Designing a minibinder against Trichuris FAM136A

The target was the protein FAM136A from Trichuris, or possibly one domain of it, and the binder was a helical miniprotein of 84 residues. All structures and binding effects described here were computed, not measured.

Target sequence: MADPVASKLEDAIVNLVEDIDKTHIRPLQQKMYSCASKCCSDTSGNMQSVQSCISRCSSQTEKIGAYIQAEMEKLQNRVQRCEMACQDEVQDRATSANEKPNRKMLESCIAKCADDCLRALPNFRKRIVEYIEGSN

Starting binder: MDYRKEYEKILKELKEDEKELKKMPDSESVRKALKAVEKNIKQTEEALASLDDMSPIRQVLTFAIVKGGLYGVWLLVNLAKQNN

The site was almost entirely helical. In the starting model, the binder's third helix ran from a largely nonpolar patch around target L9 and V79, past target M72, to target M32 and Y33. Its second helix faced a polar stretch comprising target Q51, S55, S58 and E62. Each design was made from the current lead, initially the starting binder, and compared with it. Substitutions always refer to the binder.

The first design was K32A/A64L. Binder K32 had hydrogen-bonded to target S55 and S58 and formed a salt bridge with E62, while A64 only grazed target I13 and M72. The design was predicted to bind far more weakly. The leucine packed against I13, but the alanine held no steady contact. Losing the lysine's polar network was a likely cost, though the leucine may have contributed.

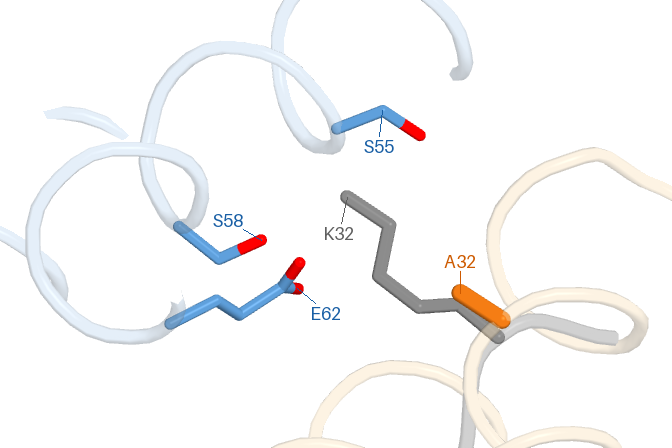
K32A beside target S55, S58 and E62, with the old side chain in gray, the new one in orange and target residues in blue. Only one of the repeated predictions is pictured each time, with dashes for its possible hydrogen bonds; only those that persist from model to model count as bonds in the text.

In I65A/Y71L, the isoleucine had rested on target M72, E73 and Q76, and the tyrosine had no steady partner. The pair was predicted to destabilize the complex. Binder A65 retained only M72, while L71 picked up target I25. Alanine was probably too short to cover the surface that isoleucine had buried.

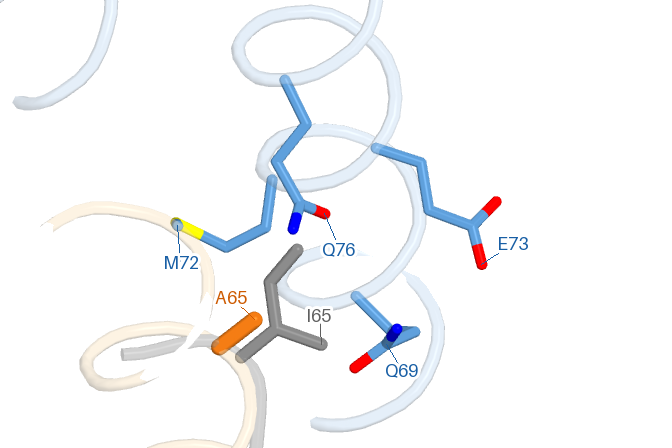
I65A with target Q69, M72, E73 and Q76.

P56D/A64R/L79Q replaced a proline against target D3, the alanine near target I13 and a leucine packed on target M32, Y33 and I54. Much weaker binding was predicted. The aspartate sat close to the like charge of D3, the arginine lay on nonpolar I13, and the glutamine exchanged the leucine's packing for a hydrogen bond to target S58. Any of these mismatches could have been costly.

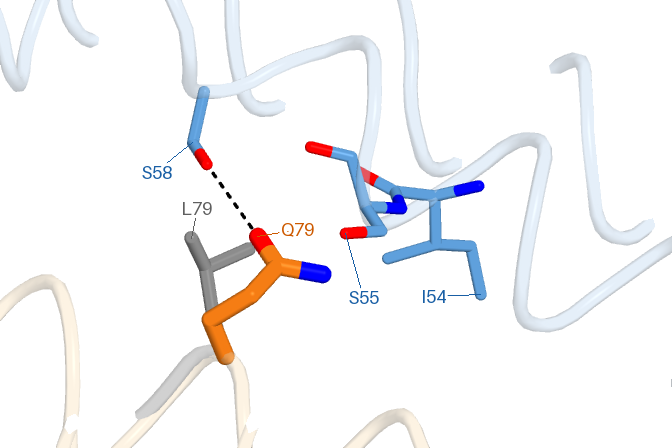
L79Q with target I54, S55 and S58, the old binder superimposed on the new pose.

L75V/L79I changed two leucines, the first lying on target Q29 and M32 and the second on M32, Y33 and I54. This design was predicted to bind more weakly. The valine kept its partners, whereas the isoleucine held only M32. Shape seemed to matter at binder position 79, since isoleucine is just as hydrophobic but branches nearer the backbone.

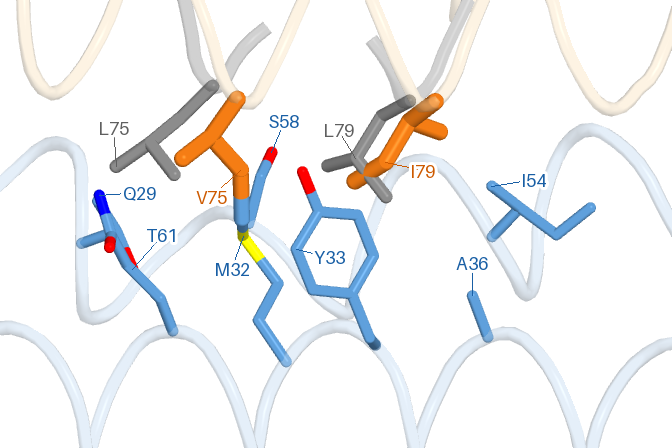
L79I and L75V with target Q29, M32, Y33, A36, I54, S58 and T61.

Next came R58I/Q82M. The arginine had leaned on target E83, and the glutamine had just brushed target Y33 and A36. Together the substitutions were predicted to stabilize the complex, and this design became the current lead. The isoleucine packed on target V79 and Q80 and the methionine on Y33 and A36, while binder N78 gained a hydrogen bond to Y33. Extra nonpolar burial at both ends of the third helix was a plausible cause, though neither substitution was tried alone.

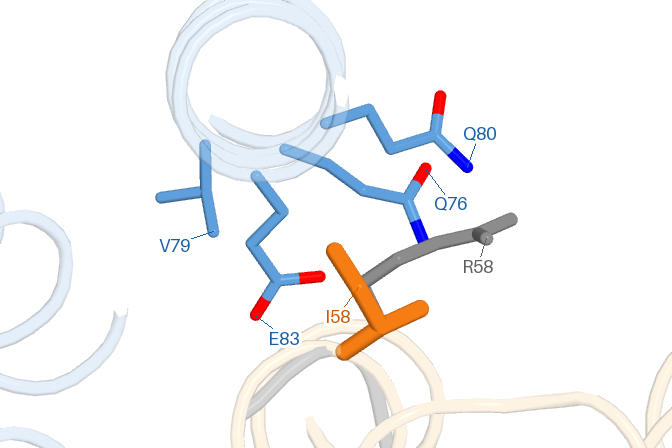
R58I with target Q76, V79, Q80 and E83.

S29T/Q43K altered second-helix residues that made only glancing contact with target S55 and Q69, respectively. Predicted binding was essentially unchanged, so the lead stood. The threonine hydrogen-bonded to target Q51 and packed on I54 and S55, and the lysine formed a salt bridge with target E73. Such polar pairings may barely repay the cost of displacing water.

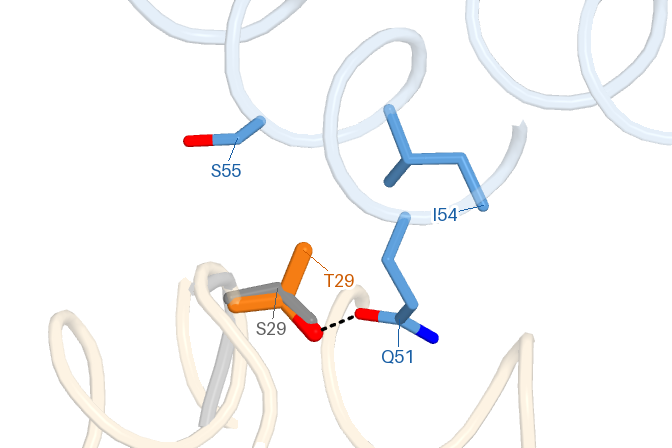
S29T with target Q51, I54 and S55.

S29T was then combined with L75K, replacing the leucine on target Q29 and M32. This design was predicted to bind about as tightly as the lead and was not kept. The threonine repeated its contacts, and the lysine preserved the leucine's packing, presumably using its hydrocarbon stem.

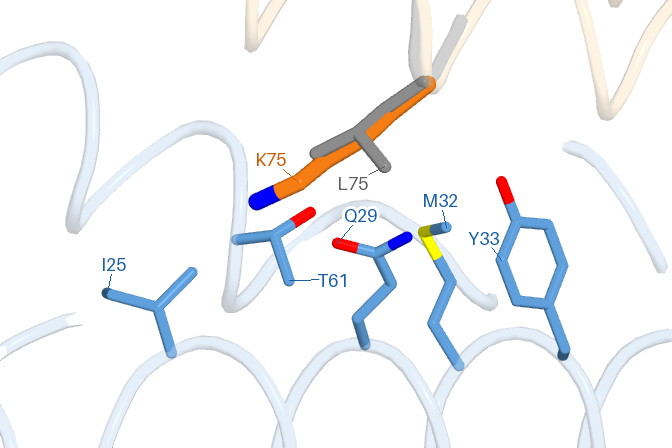
L75K with target I25, Q29, M32, Y33 and T61.

In Y3W/E28H, the tyrosine had hydrogen-bonded to target E10 and the glutamate had rested on target S55. The prediction was a strongly destabilized complex. The tryptophan packed on E10 without the hydrogen bond, and the histidine bonded to S55. Elsewhere, packing on target D3, A6 and E62 was lost, suggesting a shifted fit, but the local changes did not readily explain so large a penalty.

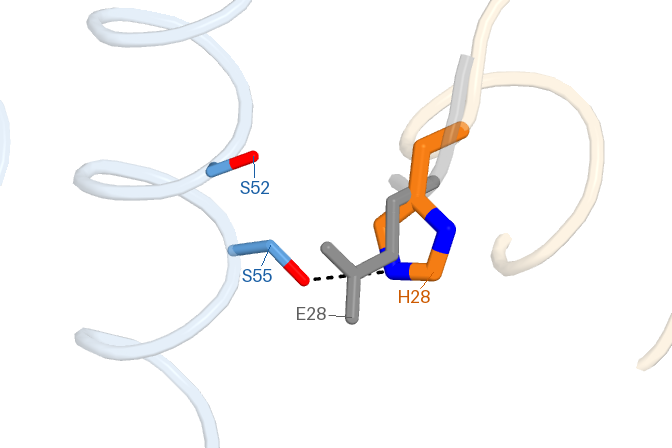
E28H with target S52 and S55.

S55V/I65Q/N78H involved a serine hydrogen-bonded to target E83, the isoleucine on target M72, E73 and Q76, and the asparagine bonded to target Y33. Weaker binding was predicted. The histidine preserved its bond, but the valine could only pack against E83, and the glutamine kept just E73. Binder K32 also lost hydrogen bonds. As with alanine, reduced coverage at binder position 65 was a likely contributor.

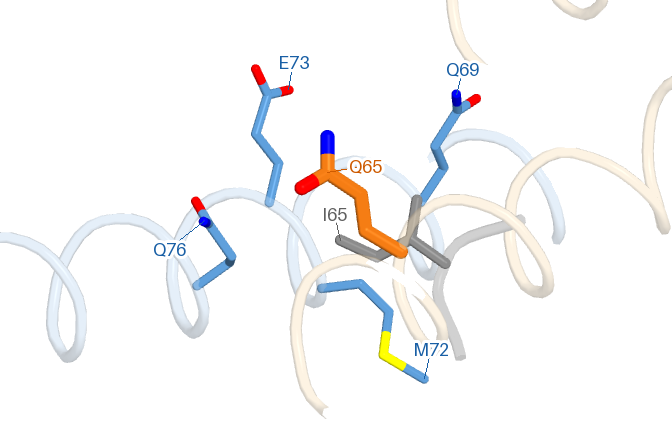
I65Q with target Q69, M72, E73 and Q76.

V60I/L79K changed a valine seated on target A6, L9 and E10, together with the leucine on target M32, Y33, I54 and S58. The design was predicted to bind much more weakly. The isoleucine touched E10 and I13 instead, and the lysine left the nonpolar patch to pair with target S58 and E62. Binder K32 lost hydrogen bonds in that same region, so the new lysine may have competed with it while abandoning useful packing.

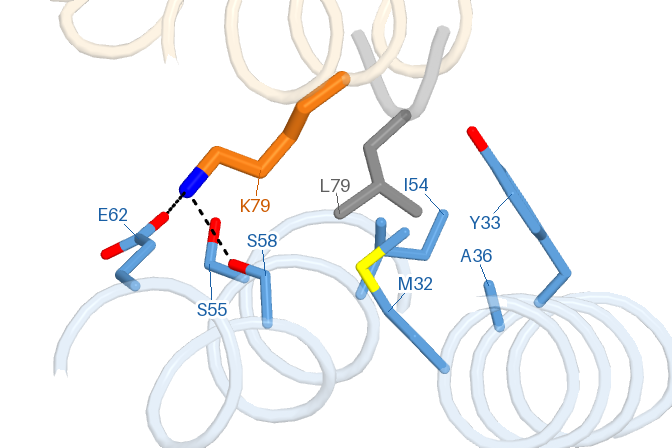
L79K with target M32, Y33, A36, I54, S55, S58 and E62.

Y71W/G72M/W74Q lay midway along the third helix. In the current lead, the tyrosine packed on target I25 and hydrogen-bonded to Q29, while the glycine and tryptophan had no steady partners. Tighter binding was predicted, and this became the new lead, retaining R58I/Q82M. Binder W71 kept the hydrogen bond and spread across target I25, Q29 and T61. Binder M72 packed on target T61 and E62, and Q74 stayed out of contact. Filling the space beside the glycine probably helped, as may methionine's greater helix propensity, but the contributions could not be separated.

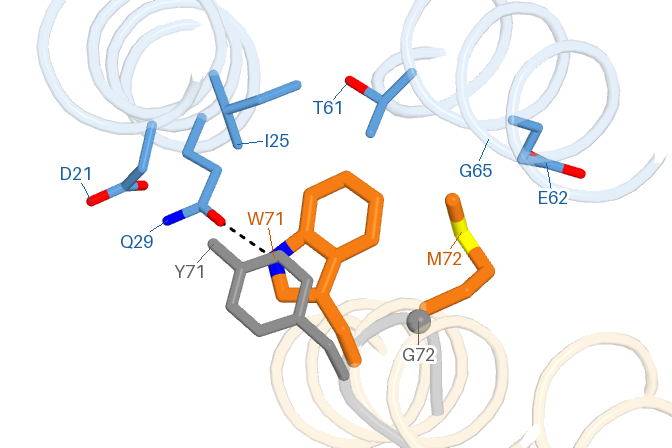
Y71W and G72M with target D21, I25, Q29, T61, E62 and G65.

E28Y/M72D replaced the glutamate, now hydrogen-bonded to target S52, and the new methionine on target T61 and E62. These substitutions were predicted to destabilize the complex. The tyrosine lay on target S55 without the S52 bond, and the aspartate scarcely reached the surface. A short, negative side chain near target E62 was probably a poor replacement for methionine.

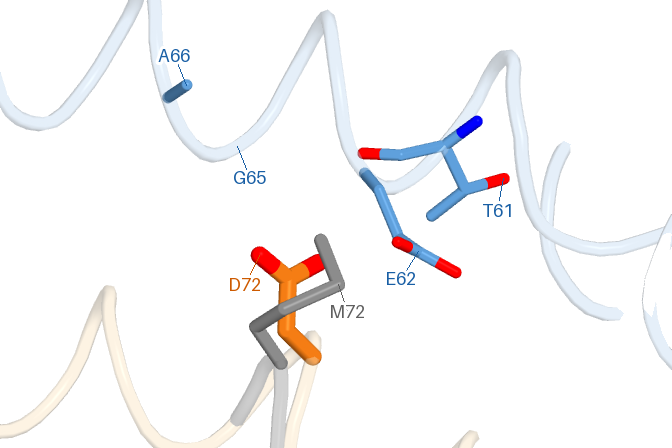
M72D with target T61, E62, G65 and A66.

In M1Y/I57W/W71F, the methionine had grazed target E10, the isoleucine had packed on target V79 and A114, and the tryptophan had covered target I25, Q29 and T61. Predicted binding became far weaker. The tyrosine found no steady partner and the phenylalanine kept only I25. Binder W57 reached target A6, L9, I110 and A114 but left V79, while binder V60 and L61 lost contacts, suggesting that the large ring disturbed a closely fitted cluster.

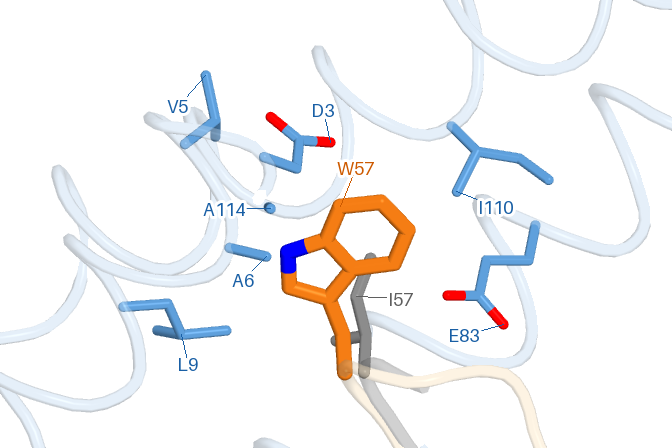
I57W with target D3, V5, A6, L9, E83, I110 and A114.

E28V/I65V/L75V put valines in place of the glutamate bonded to target S52, the isoleucine on target M72, E73 and Q76, and the leucine on target Q29, M32 and Y33. No appreciable change in binding was predicted, and the lead stayed. Binder V28 hardly made contact, V65 retained M72 and E73, and V75 held M32. Modest trimming seemed tolerable here, which pointed toward L79I as the problem in L75V/L79I, although the lead had since changed.

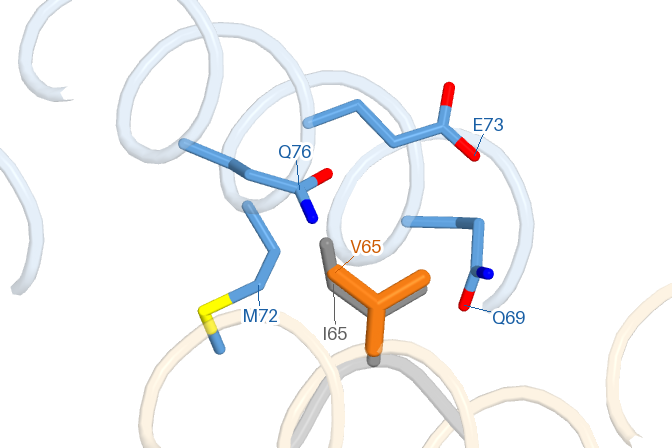
I65V with target Q69, M72, E73 and Q76.

I58F/V60K replaced the isoleucine on target V79 and Q80 and the valine on target A6, L9 and E10. The design was predicted to bind more weakly. The phenylalanine exchanged V79 for target Q76, and the lysine formed a salt bridge with E10 but gave up A6 and L9. Binder L61 also lost target L9 and C117. The charge pair apparently could not make up for the nonpolar packing.

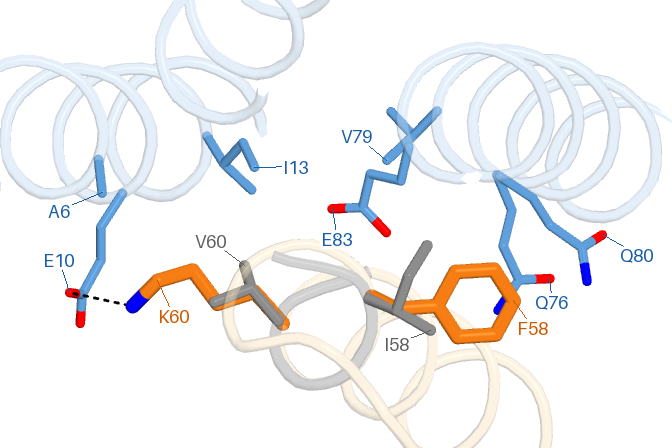
V60K and I58F with target A6, E10, I13, Q76, V79, Q80 and E83.

M1L/A64G changed lightly engaged residues, the methionine near target E10 and the alanine near target I13 and M72. A large loss of stability was predicted for the complex. The leucine packed on E10 and the glycine remained marginal, while binder S27 and S29 lost target Q51. The contacts explained little, but glycine's flexibility may have weakened the main binding helix.

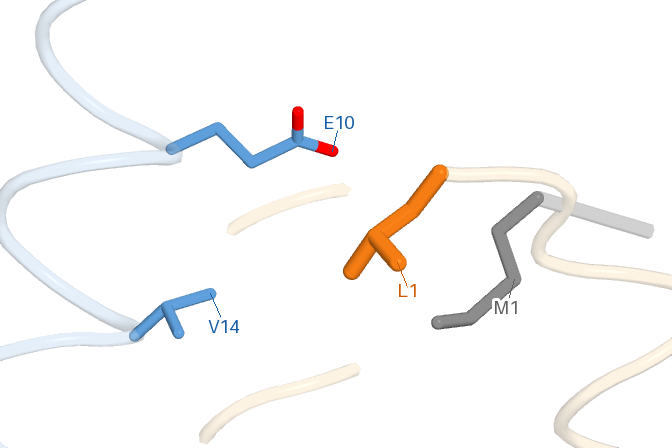
M1L with target E10 and V14.

A64M/W71N replaced that same alanine and the tryptophan on target I25, Q29 and T61. Predicted binding stayed about level, leaving the lead in place. The methionine packed on target E10, I13, V14 and M72, while the asparagine had no steady contact and binder V60 and L61 lost some packing. Gains and losses may have cancelled, or the tryptophan may have mattered less than its contacts implied.

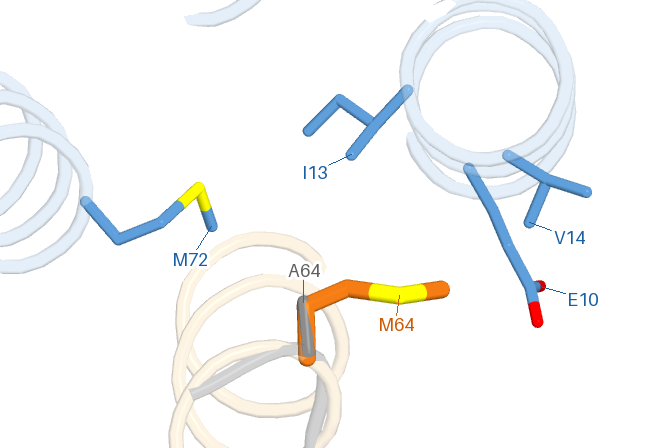
A64M with target E10, I13, V14 and M72.

M1V/K32Y/S55N altered the methionine near target E10, the lysine engaging target S55, S58 and E62, and the serine bonded to target E83. This combination was predicted to destabilize the complex greatly. The valine and asparagine behaved much like their predecessors. The tyrosine hydrogen-bonded to E62 but lost the salt bridge and the bonds to the target serines, making removal of the lysine the likeliest cause, as in K32A/A64L.

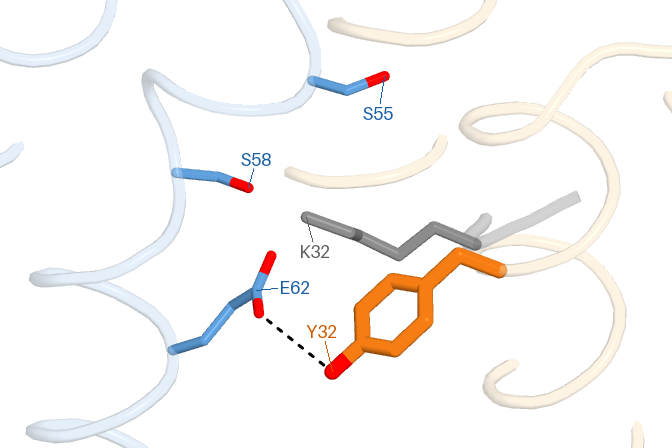
K32Y with target S55, S58 and E62.

The best design overall carried R58I/Y71W/G72M/W74Q/Q82M. It was predicted to bind far more tightly than the starting binder, with a confidently modelled interface.

Final binder: MDYRKEYEKILKELKEDEKELKKMPDSESVRKALKAVEKNIKQTEEALASLDDMSPIIQVLTFAIVKGGLWMVQLLVNLAKMNN

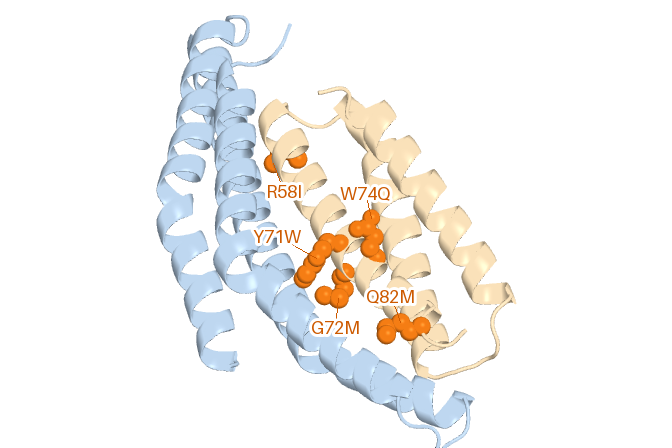
The whole final complex, with the target in pale blue, the binder in pale orange and the side chains that differ from the start as orange spheres.

The predictions favored a long hydrophobic helix supported by a polar anchor, although the combined substitutions left individual roles inferred. At one end, binder I57, I58, V60 and L61 supplied compact aliphatic side chains for target A6, L9, V79, A114 and C117. In the middle, isoleucine or valine suited binder position 65 against target M72 and E73, and methionine suited position 72 against target T61 and E62. Tryptophan fitted position 71 but was not indispensable. At the other end, binder L79 and M82 covered target M32, Y33, I54, A36 and C40, while position 75 tolerated valine or lysine. The anchor was binder K32, whose long, positively charged side chain linked target S55, S58 and E62.

The predictions argued against replacing that lysine or L79, putting aromatic rings at binder positions 57 and 58, placing acids beside target D3 or E62, and introducing glycine at binder position 64. Above all, they favored preserving well-fitted nonpolar packing over trading it for a new hydrogen bond or salt bridge.